The surface covered by this nanobody is a largely helical face of a phage tail assembly protein from Eubacteriales, where exposed hydrophobic side chains lie beside polar and acidic loops. The effects on binding described here are estimated from computed structures, and neither structures nor effects have been tested in the laboratory.

Target sequence: MYQEISLRLNDGSEQKFPFLATGTTAYRYKQVFHQDLMILLNKMENSEDDQTDMTVGDKLAFIMNAQAEKKDMNRLNVDAFLTWADQFDGAELFLHMQEFVTLYLGSRRTTSKPKKEAAQLKGK

Starting nanobody sequence: QVQLVESGGGLVQAGGSLRLSCAASGFTGKILFVHWYRQAPGKEREWVAAIVVPNGRTHYADSVKGRFTISRDNAKNTVYLQMNSLKPEDTAVYYCNVVTMERGLKMYEYWGQGTQVTVSS

The predicted pose of the binder on its target:
Amino acid sequence: MYQEISLRLNDGSEQKFPFLATGTTAYRYKQVFHQDLMILLNKMENSEDDQTDMTVGDKLAFIMNAQAEKKDMNRLNVDAFLTWADQFDGAELFLHMQEFVTLYLGSRRTTSKPKKEAAQLKGK
Amino acid sequence: QVQLVESGGGLVQAGGSLRLSCAASGFTGKILFVHWYRQAPGKEREWVAAIVVPNGRTHYADSVKGRFTISRDNAKNTVYLQMNSLKPEDTAVYYCNVVTMERGLKMYEYWGQGTQVTVSS
């Protein structure tokens, strides 16, 4: 599942970055970060709040960007992630976390059908 | 069911302060993030501040750092935006935005109706 997302760089400019979720996304996440992506996402759901790793979205975005840009996956590591993430203000990737998680799970981030839309959700 | 109600907007002179509130009710999922956005007439909506509800971490746009403080009252399920040293450039409709995680790893986004803030010089 492919999407381009506009991200603001540290110089204030916006750039579109490509993101691709594949059947190997979770496997590559585990190879690079040594953590199980689905376990981390389930922790966010199940309210163990003080110990939830909220950087899961940033790391997921890095993997999906690397897949979309067809990078050598054997060269991906934590240092490559940190270098990639340093392009953005510390809040930028966090602000798009819903889009990254939704892309991975195959759901639209502009939820046109969720039963929980009481406040008139806005599309993109 | 789900309701987001912003309040605390109004007219204030430059250098003044306002405190916005976002009261959330009717949610069945886990509230992950609360954001404040603002939109001035003829401009695109601009992100202002966020709180990560599970761990209490806060984030701010550069244009408001040091002047605005986002906080949460856990007992009342209410998020505040304390706005100090207000400038005419802060004039906008301010929106509360809530992101939830529901059972089955479903994420939802909710917007409030907005509250007008007007800063006169």

Numbering is sequential along each chain and follows no antibody scheme. At the outset, binder F33, H35, A50, V52 and H59 surround target F94, while framework W47 rests against target A91 and L95. The binder's CDR3 reaches across the target helices bearing E45 and Q98. Every mutation is in the binder, and each mutant is compared with the parent sequence, the best design up to that point.

The first mutant combines M101L and L105W in CDR3. Binder M101 lies against target M44 and E45, and binder L105 sits among the target's M38, L41, N42, E45 and L105. The mutant ranks worse. No reliable pose emerges, so the new contacts are unknown, but a branched leucine and a bulky tryptophan may fit poorly where a flexible methionine and a smaller leucine sat.

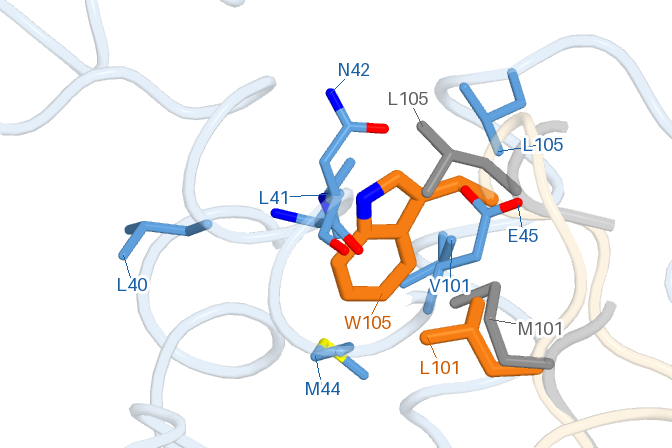
M101L and L105W overlaid on the parent's pose near target L41, M44, E45 and L105, with old side chains gray, new ones orange and target residues blue. Dashes in these pictures mark polar contacts in a single prediction; only those that persist from model to model count as bonds in the text.

L32Y and F33I alter CDR1, where L32 only grazes target M44 and F33 lies against target M54, F94 and M97. The modelled interaction gets weaker, and the binder cannot be placed with confidence. Isoleucine may fail to cover the hydrophobic patch as a flat ring does, although the larger tyrosine could also be responsible.

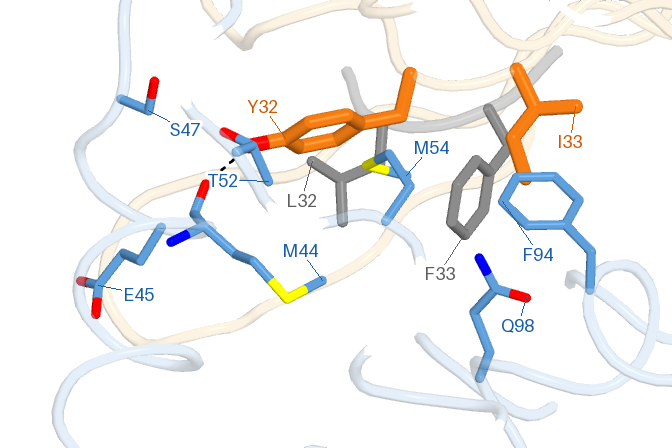
L32Y and F33I with target M44, M54 and F94.

F33Y adds a hydroxyl to the same ring, and P54E replaces a CDR2 proline at the edge of target D49 and D50. The predicted loss is large, leaving no dependable pose. Plausibly the hydroxyl is unwelcome among nonpolar side chains, or the acidic loop repels the glutamate.

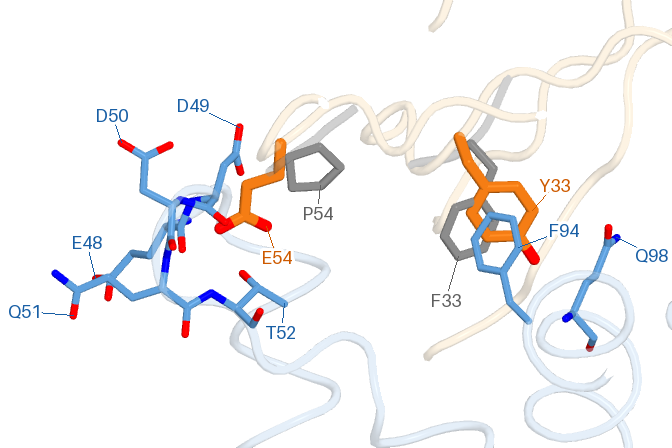
F33Y and P54E overlaid on the parent's pose near target D49, D50 and F94.

P54K puts the opposite charge beside those aspartates, while R103W replaces a CDR3 arginine that brushes target E45. This mutant is inferior by the score, and its placement is uncertain. Positive charge near the acidic loop is apparently not enough to carry the pair, which also gives up an arginine near a glutamate.

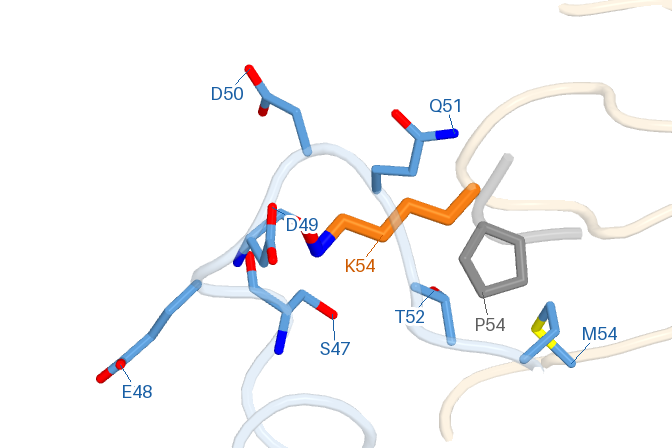
P54K beside target D49, D50 and T52.

P54S is paired with E109N, which changes a CDR3 glutamate in marginal contact with target Q98 and K122. The pair is predicted to strengthen binding, and both mutations enter the parent sequence. The pose shifts, leaving S54 lightly against target D50, T52 and M54. Binder N109 and the backbone of M107 now hydrogen-bond to target Q98, while binder V99 loses its packing there. An amide can both donate and accept hydrogen bonds, which probably suits the glutamine, though the serine may share the credit.

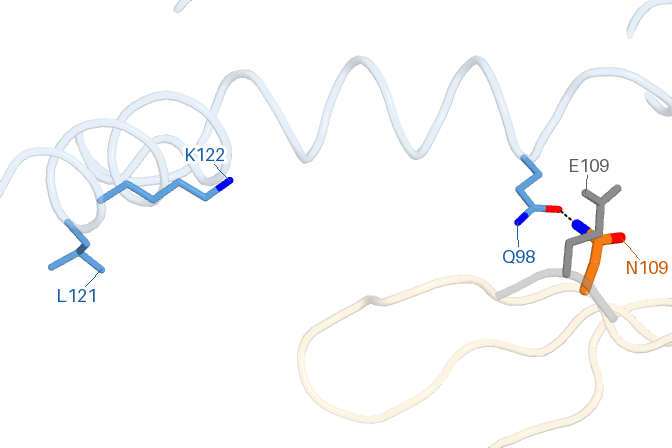
E109N with target Q98, L121 and K122.

G104Y and L105A move bulk along CDR3. The G104 backbone hydrogen-bonds to target E45, and binder L105 now nestles against the target's L41, N42, E45 and L105. The result is a predicted loss. Y104 keeps the backbone bond and binder E102 gains contact with target K116, but A105 only skims the target's E45, V101 and L105. Alanine is probably too short to fill the leucine's place.

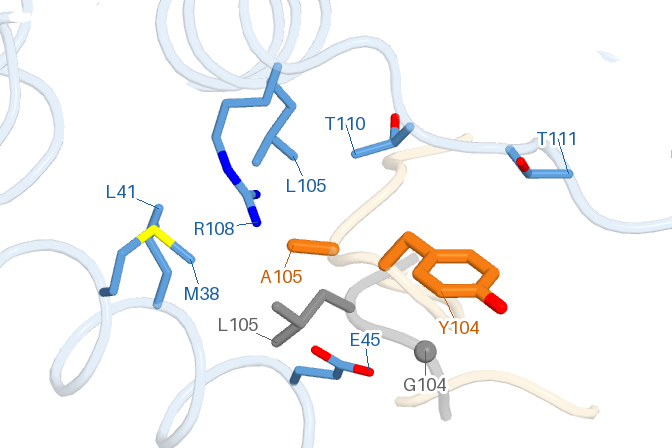
G104Y and L105A with target L41, E45 and L105.

L105E makes that same nestled leucine acidic, and Y108W enlarges a tyrosine that scarcely reaches target Q98. The mutant ranks far worse and yields no trustworthy pose. A carboxylate between target leucines and close to target E45 is a likely cause, although the tryptophan is not tested separately.

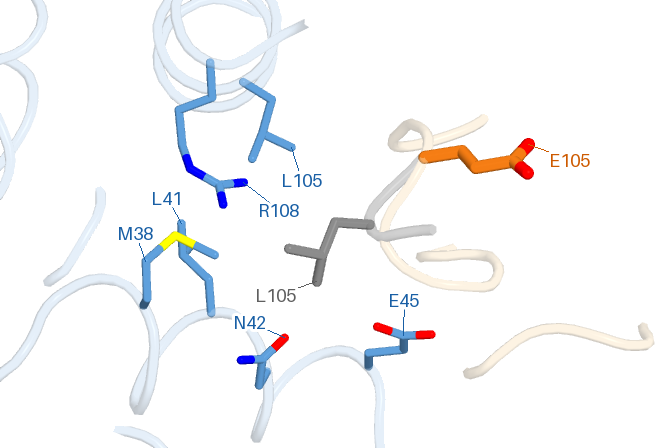
L105E overlaid on the parent's pose near target M38, L41, E45 and L105.

K30R and M107F follow. Binder K30 hydrogen-bonds to the backbone of target K43 and contacts M44, while binder M107 lies along target Q98 and V101, its backbone bonded to Q98. The modelled interaction gets stronger, so both mutations are carried forward. R30 now rests against target N46 and S47. F107 loses the backbone bond but keeps the packing and extends it to target M44. The ring may bridge the two helices better than methionine, but its effect cannot be separated from that of the arginine.

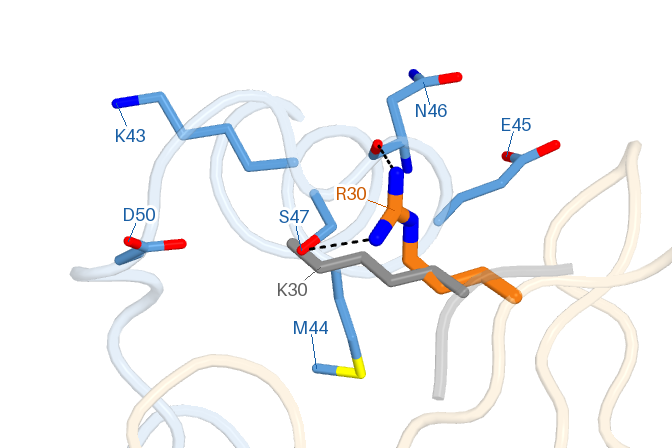
K30R with target K43, M44, N46 and S47.

S54E and N109K introduce charge at two neutral positions. S54 lies loosely beside target S47, D50, T52 and M54, and N109 hydrogen-bonds to target Q98 and contacts L121. Binding is predicted to weaken greatly, with no well-defined pose. Glutamate again comes near the acidic loop, and lysine may be unable to reproduce the amide's bond.

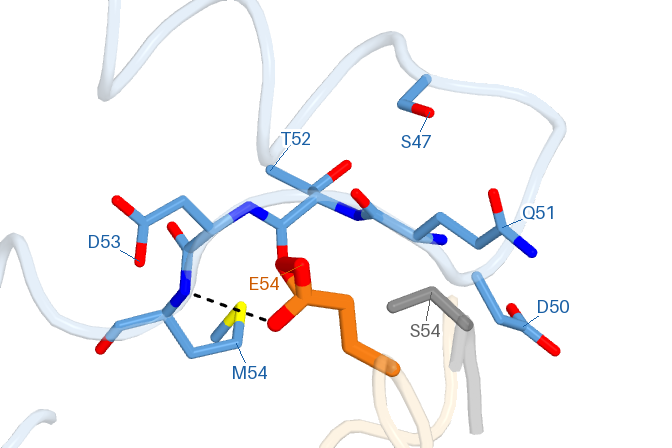
S54E with target D50, T52, D53 and M54.

R103G and G104I change neighboring residues that both face target E45, the arginine through a slight contact and the glycine through its backbone hydrogen bond. By the score, the mutant is far inferior. Its binding geometry is unresolved, but a β-branched isoleucine could restrict a loop conformation that glycine adopts easily, and the nearby positive charge is also gone.

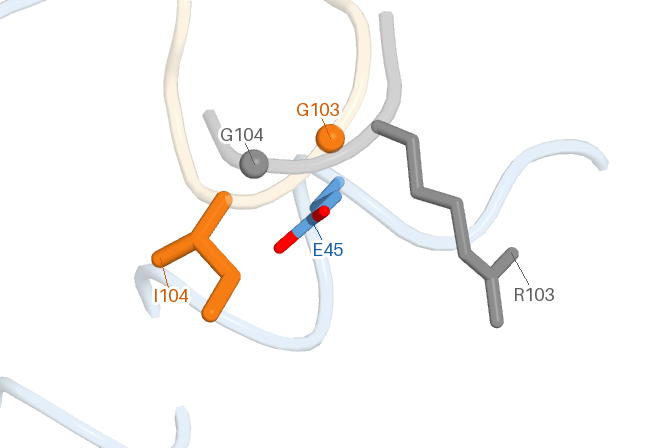
R103G and G104I beside target E45.

N109Y replaces the asparagine bonded to target Q98, and Y110L replaces a tyrosine that only just meets target Q120. A large predicted loss follows, and the model settles on no convincing arrangement. Since Y110 contributes little contact, loss of the compact amide is the more obvious explanation, though an unproven one.

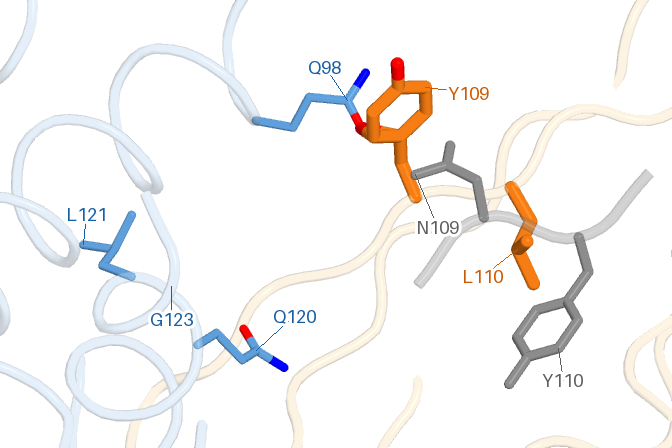
N109Y and Y110L with target Q98, Q120 and L121.

R30S shortens the arginine lying against target N46 and S47, while V99I lengthens a valine in faint contact with target Q98. The modelled interaction becomes much weaker. With no reliable pose, the contacts cannot distinguish lost reach at position 30 from crowding at position 99.

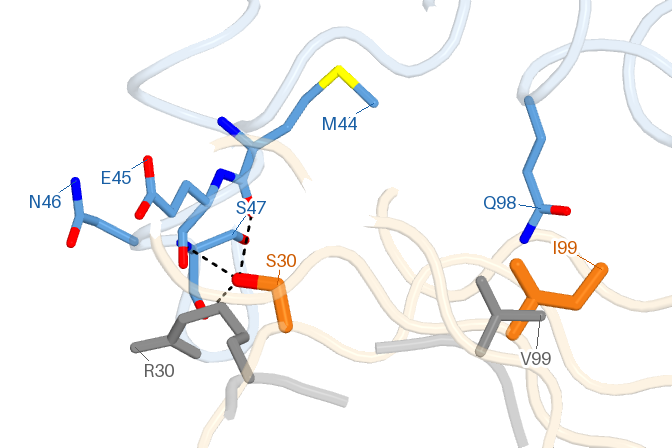
R30S and V99I with target N46, S47 and Q98.

R30S returns alongside V52T, which alters a CDR2 valine in contact with target M54 and F94. This combination ranks worse. S30 hydrogen-bonds to the backbone of target E45 and S47, but T52 keeps only the M54 contact, and binder F33 loses its own contact with M54. Threonine has roughly the shape of valine, so its hydroxyl may be what loosens this hydrophobic cluster. The milder loss also suggests that V99I contributes to the previous outcome.

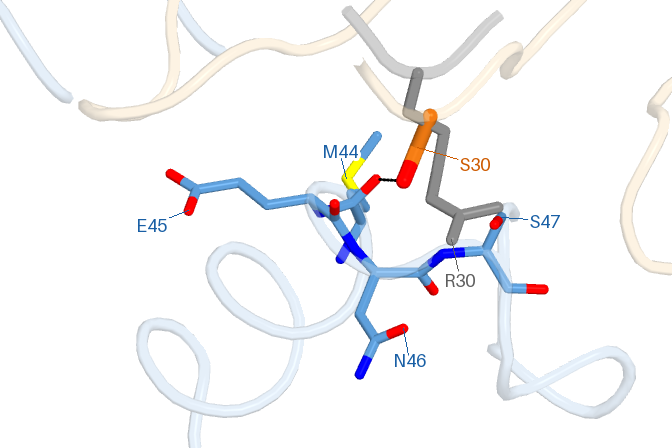
R30S with target E45, N46 and S47.

I31V trims a CDR1 residue with no persistent target contact, and Y108K replaces a tyrosine that now leans against target Q120. The mutant is superior by the score and becomes the parent sequence. Neither V31 nor K108 touches the target consistently, so their contacts do not explain the gain.

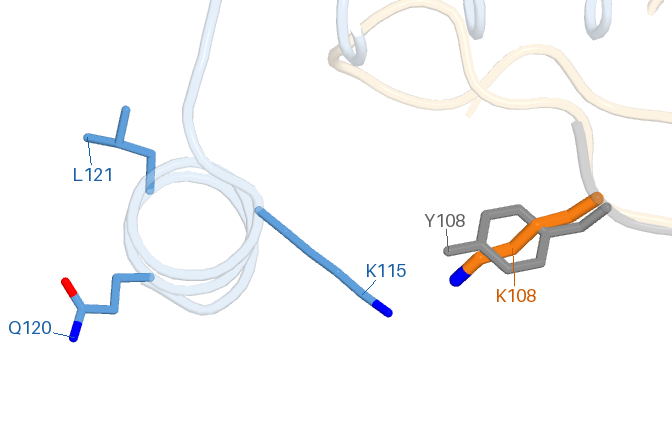
Y108K with target K115, Q120 and L121.

L105I and F107Y are chemically conservative. Binder L105 contacts the target's L41, E45 and L105, and F107 contacts target M44, Q98 and V101. The pair is predicted to weaken binding sharply, and no credible pose remains. These sites may be sensitive to the branching of one side chain, to a hydroxyl on the other, or to both.

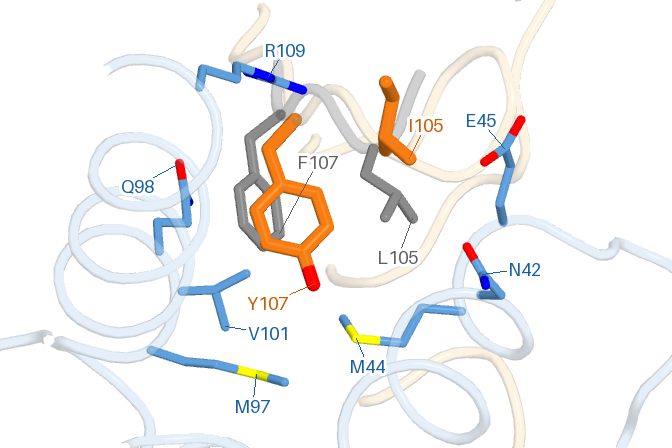
L105I and F107Y overlaid on the parent's pose near target M44, E45, Q98 and V101.

R30Q and G104N each introduce an amide. In the current parent sequence, R30 hydrogen-bonds to target T52 and the backbone of K43 and M44, while the G104 backbone bonds to target E45 and R109. The mutant ranks much worse. Q30 lies against target M44 and S47 without the arginine's bonds, and N104 retains the bond to E45 but loses that to R109. Glutamine probably lacks the reach and hydrogen-bond donors of arginine, and asparagine may alter the loop's shape.

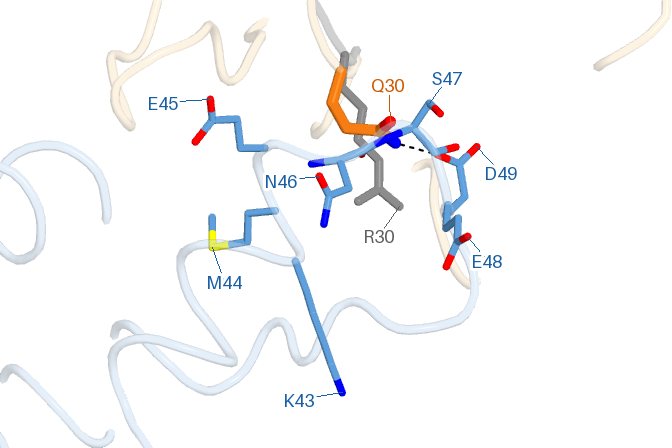
R30Q with target K43, M44 and S47.

V99P replaces a valine now in firmer contact with target Q98, and G104F adds a ring to the glycine bonded to target E45 and R109. The outcome is a large predicted loss, with the binder's position left uncertain. Both mutations narrow the backbone's options, and proline also removes an amide hydrogen, so CDR3 may no longer take the same shape.

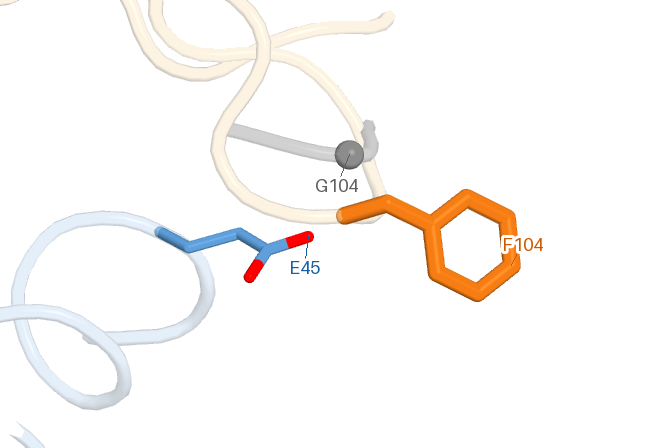
G104F beside target E45.

R30E reverses the charge of the arginine bonded to target K43, M44 and T52, while F107L removes the ring lying against target M44, Q98 and V101. The modelled interaction gets far weaker, and no pose is well supported. Glutamate cannot donate the arginine's hydrogen bonds and would face an acidic loop, while leucine may cover too little of the helices.

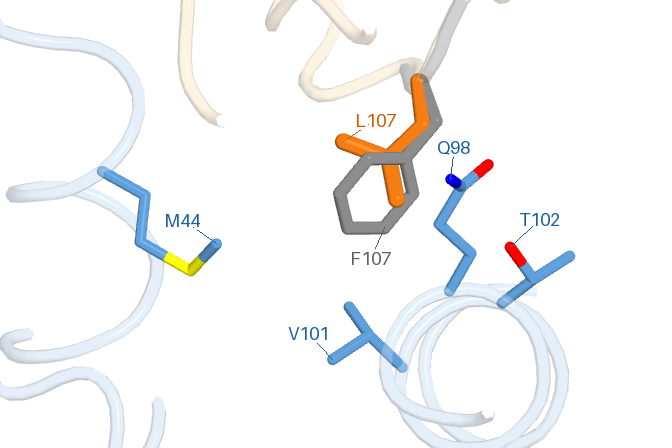
F107L overlaid on the parent's pose near target M44, Q98 and V101.

The best design overall carries K30R, I31V, P54S, M107F, Y108K and E109N. It ranks far better than the starting nanobody, and its predicted interface is moderately confident.

Final nanobody sequence: QVQLVESGGGLVQAGGSLRLSCAASGFTGRVLFVHWYRQAPGKEREWVAAIVVSNGRTHYADSVKGRFTISRDNAKNTVYLQMNSLKPEDTAVYYCNVVTMERGLKFKNYWGQGTQVTVSS

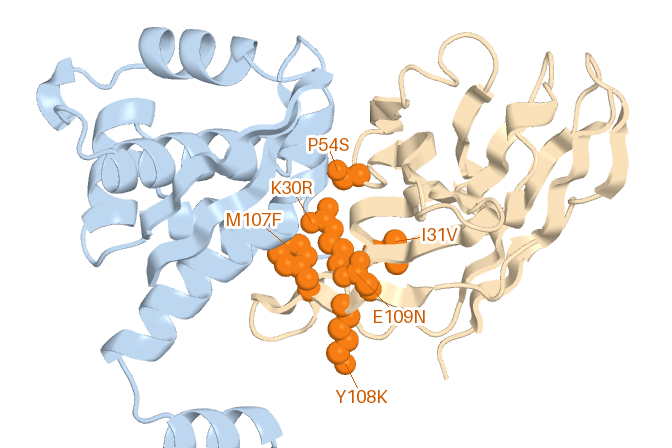
The final complex, with the target pale blue, the binder pale orange and side chains that differ from the start as orange spheres.

Because mutations come in pairs, preferences at single positions remain inferences. The predictions favor a binder that covers two hydrophobic regions of this target. Around target M54, F94 and M97, they favor phenylalanine at binder position 33 and a nonpolar valine at 52, with H35, A50 and H59 enclosing F94 and W47 alongside. Across target L41, M44, V101 and L105, they favor methionine at binder position 101, leucine at 105 and phenylalanine at 107.

At the polar margins, the favored residues are arginine at binder position 30, reaching the backbone of target K43 and M44, and asparagine at 109, bonded to target Q98. Small, neutral serine suits position 54, valine suits 99, and glycine at 104 presents its backbone to target E45 and R109. Valine at 31 and lysine at 108 are retained without a clear structural explanation. The predictions argue against acidic residues at binder positions 30, 54 and 105, added hydroxyls at 33, 52 and 107, any of the tested side chains at 104, and changes to the size or branching of the leucine at 105.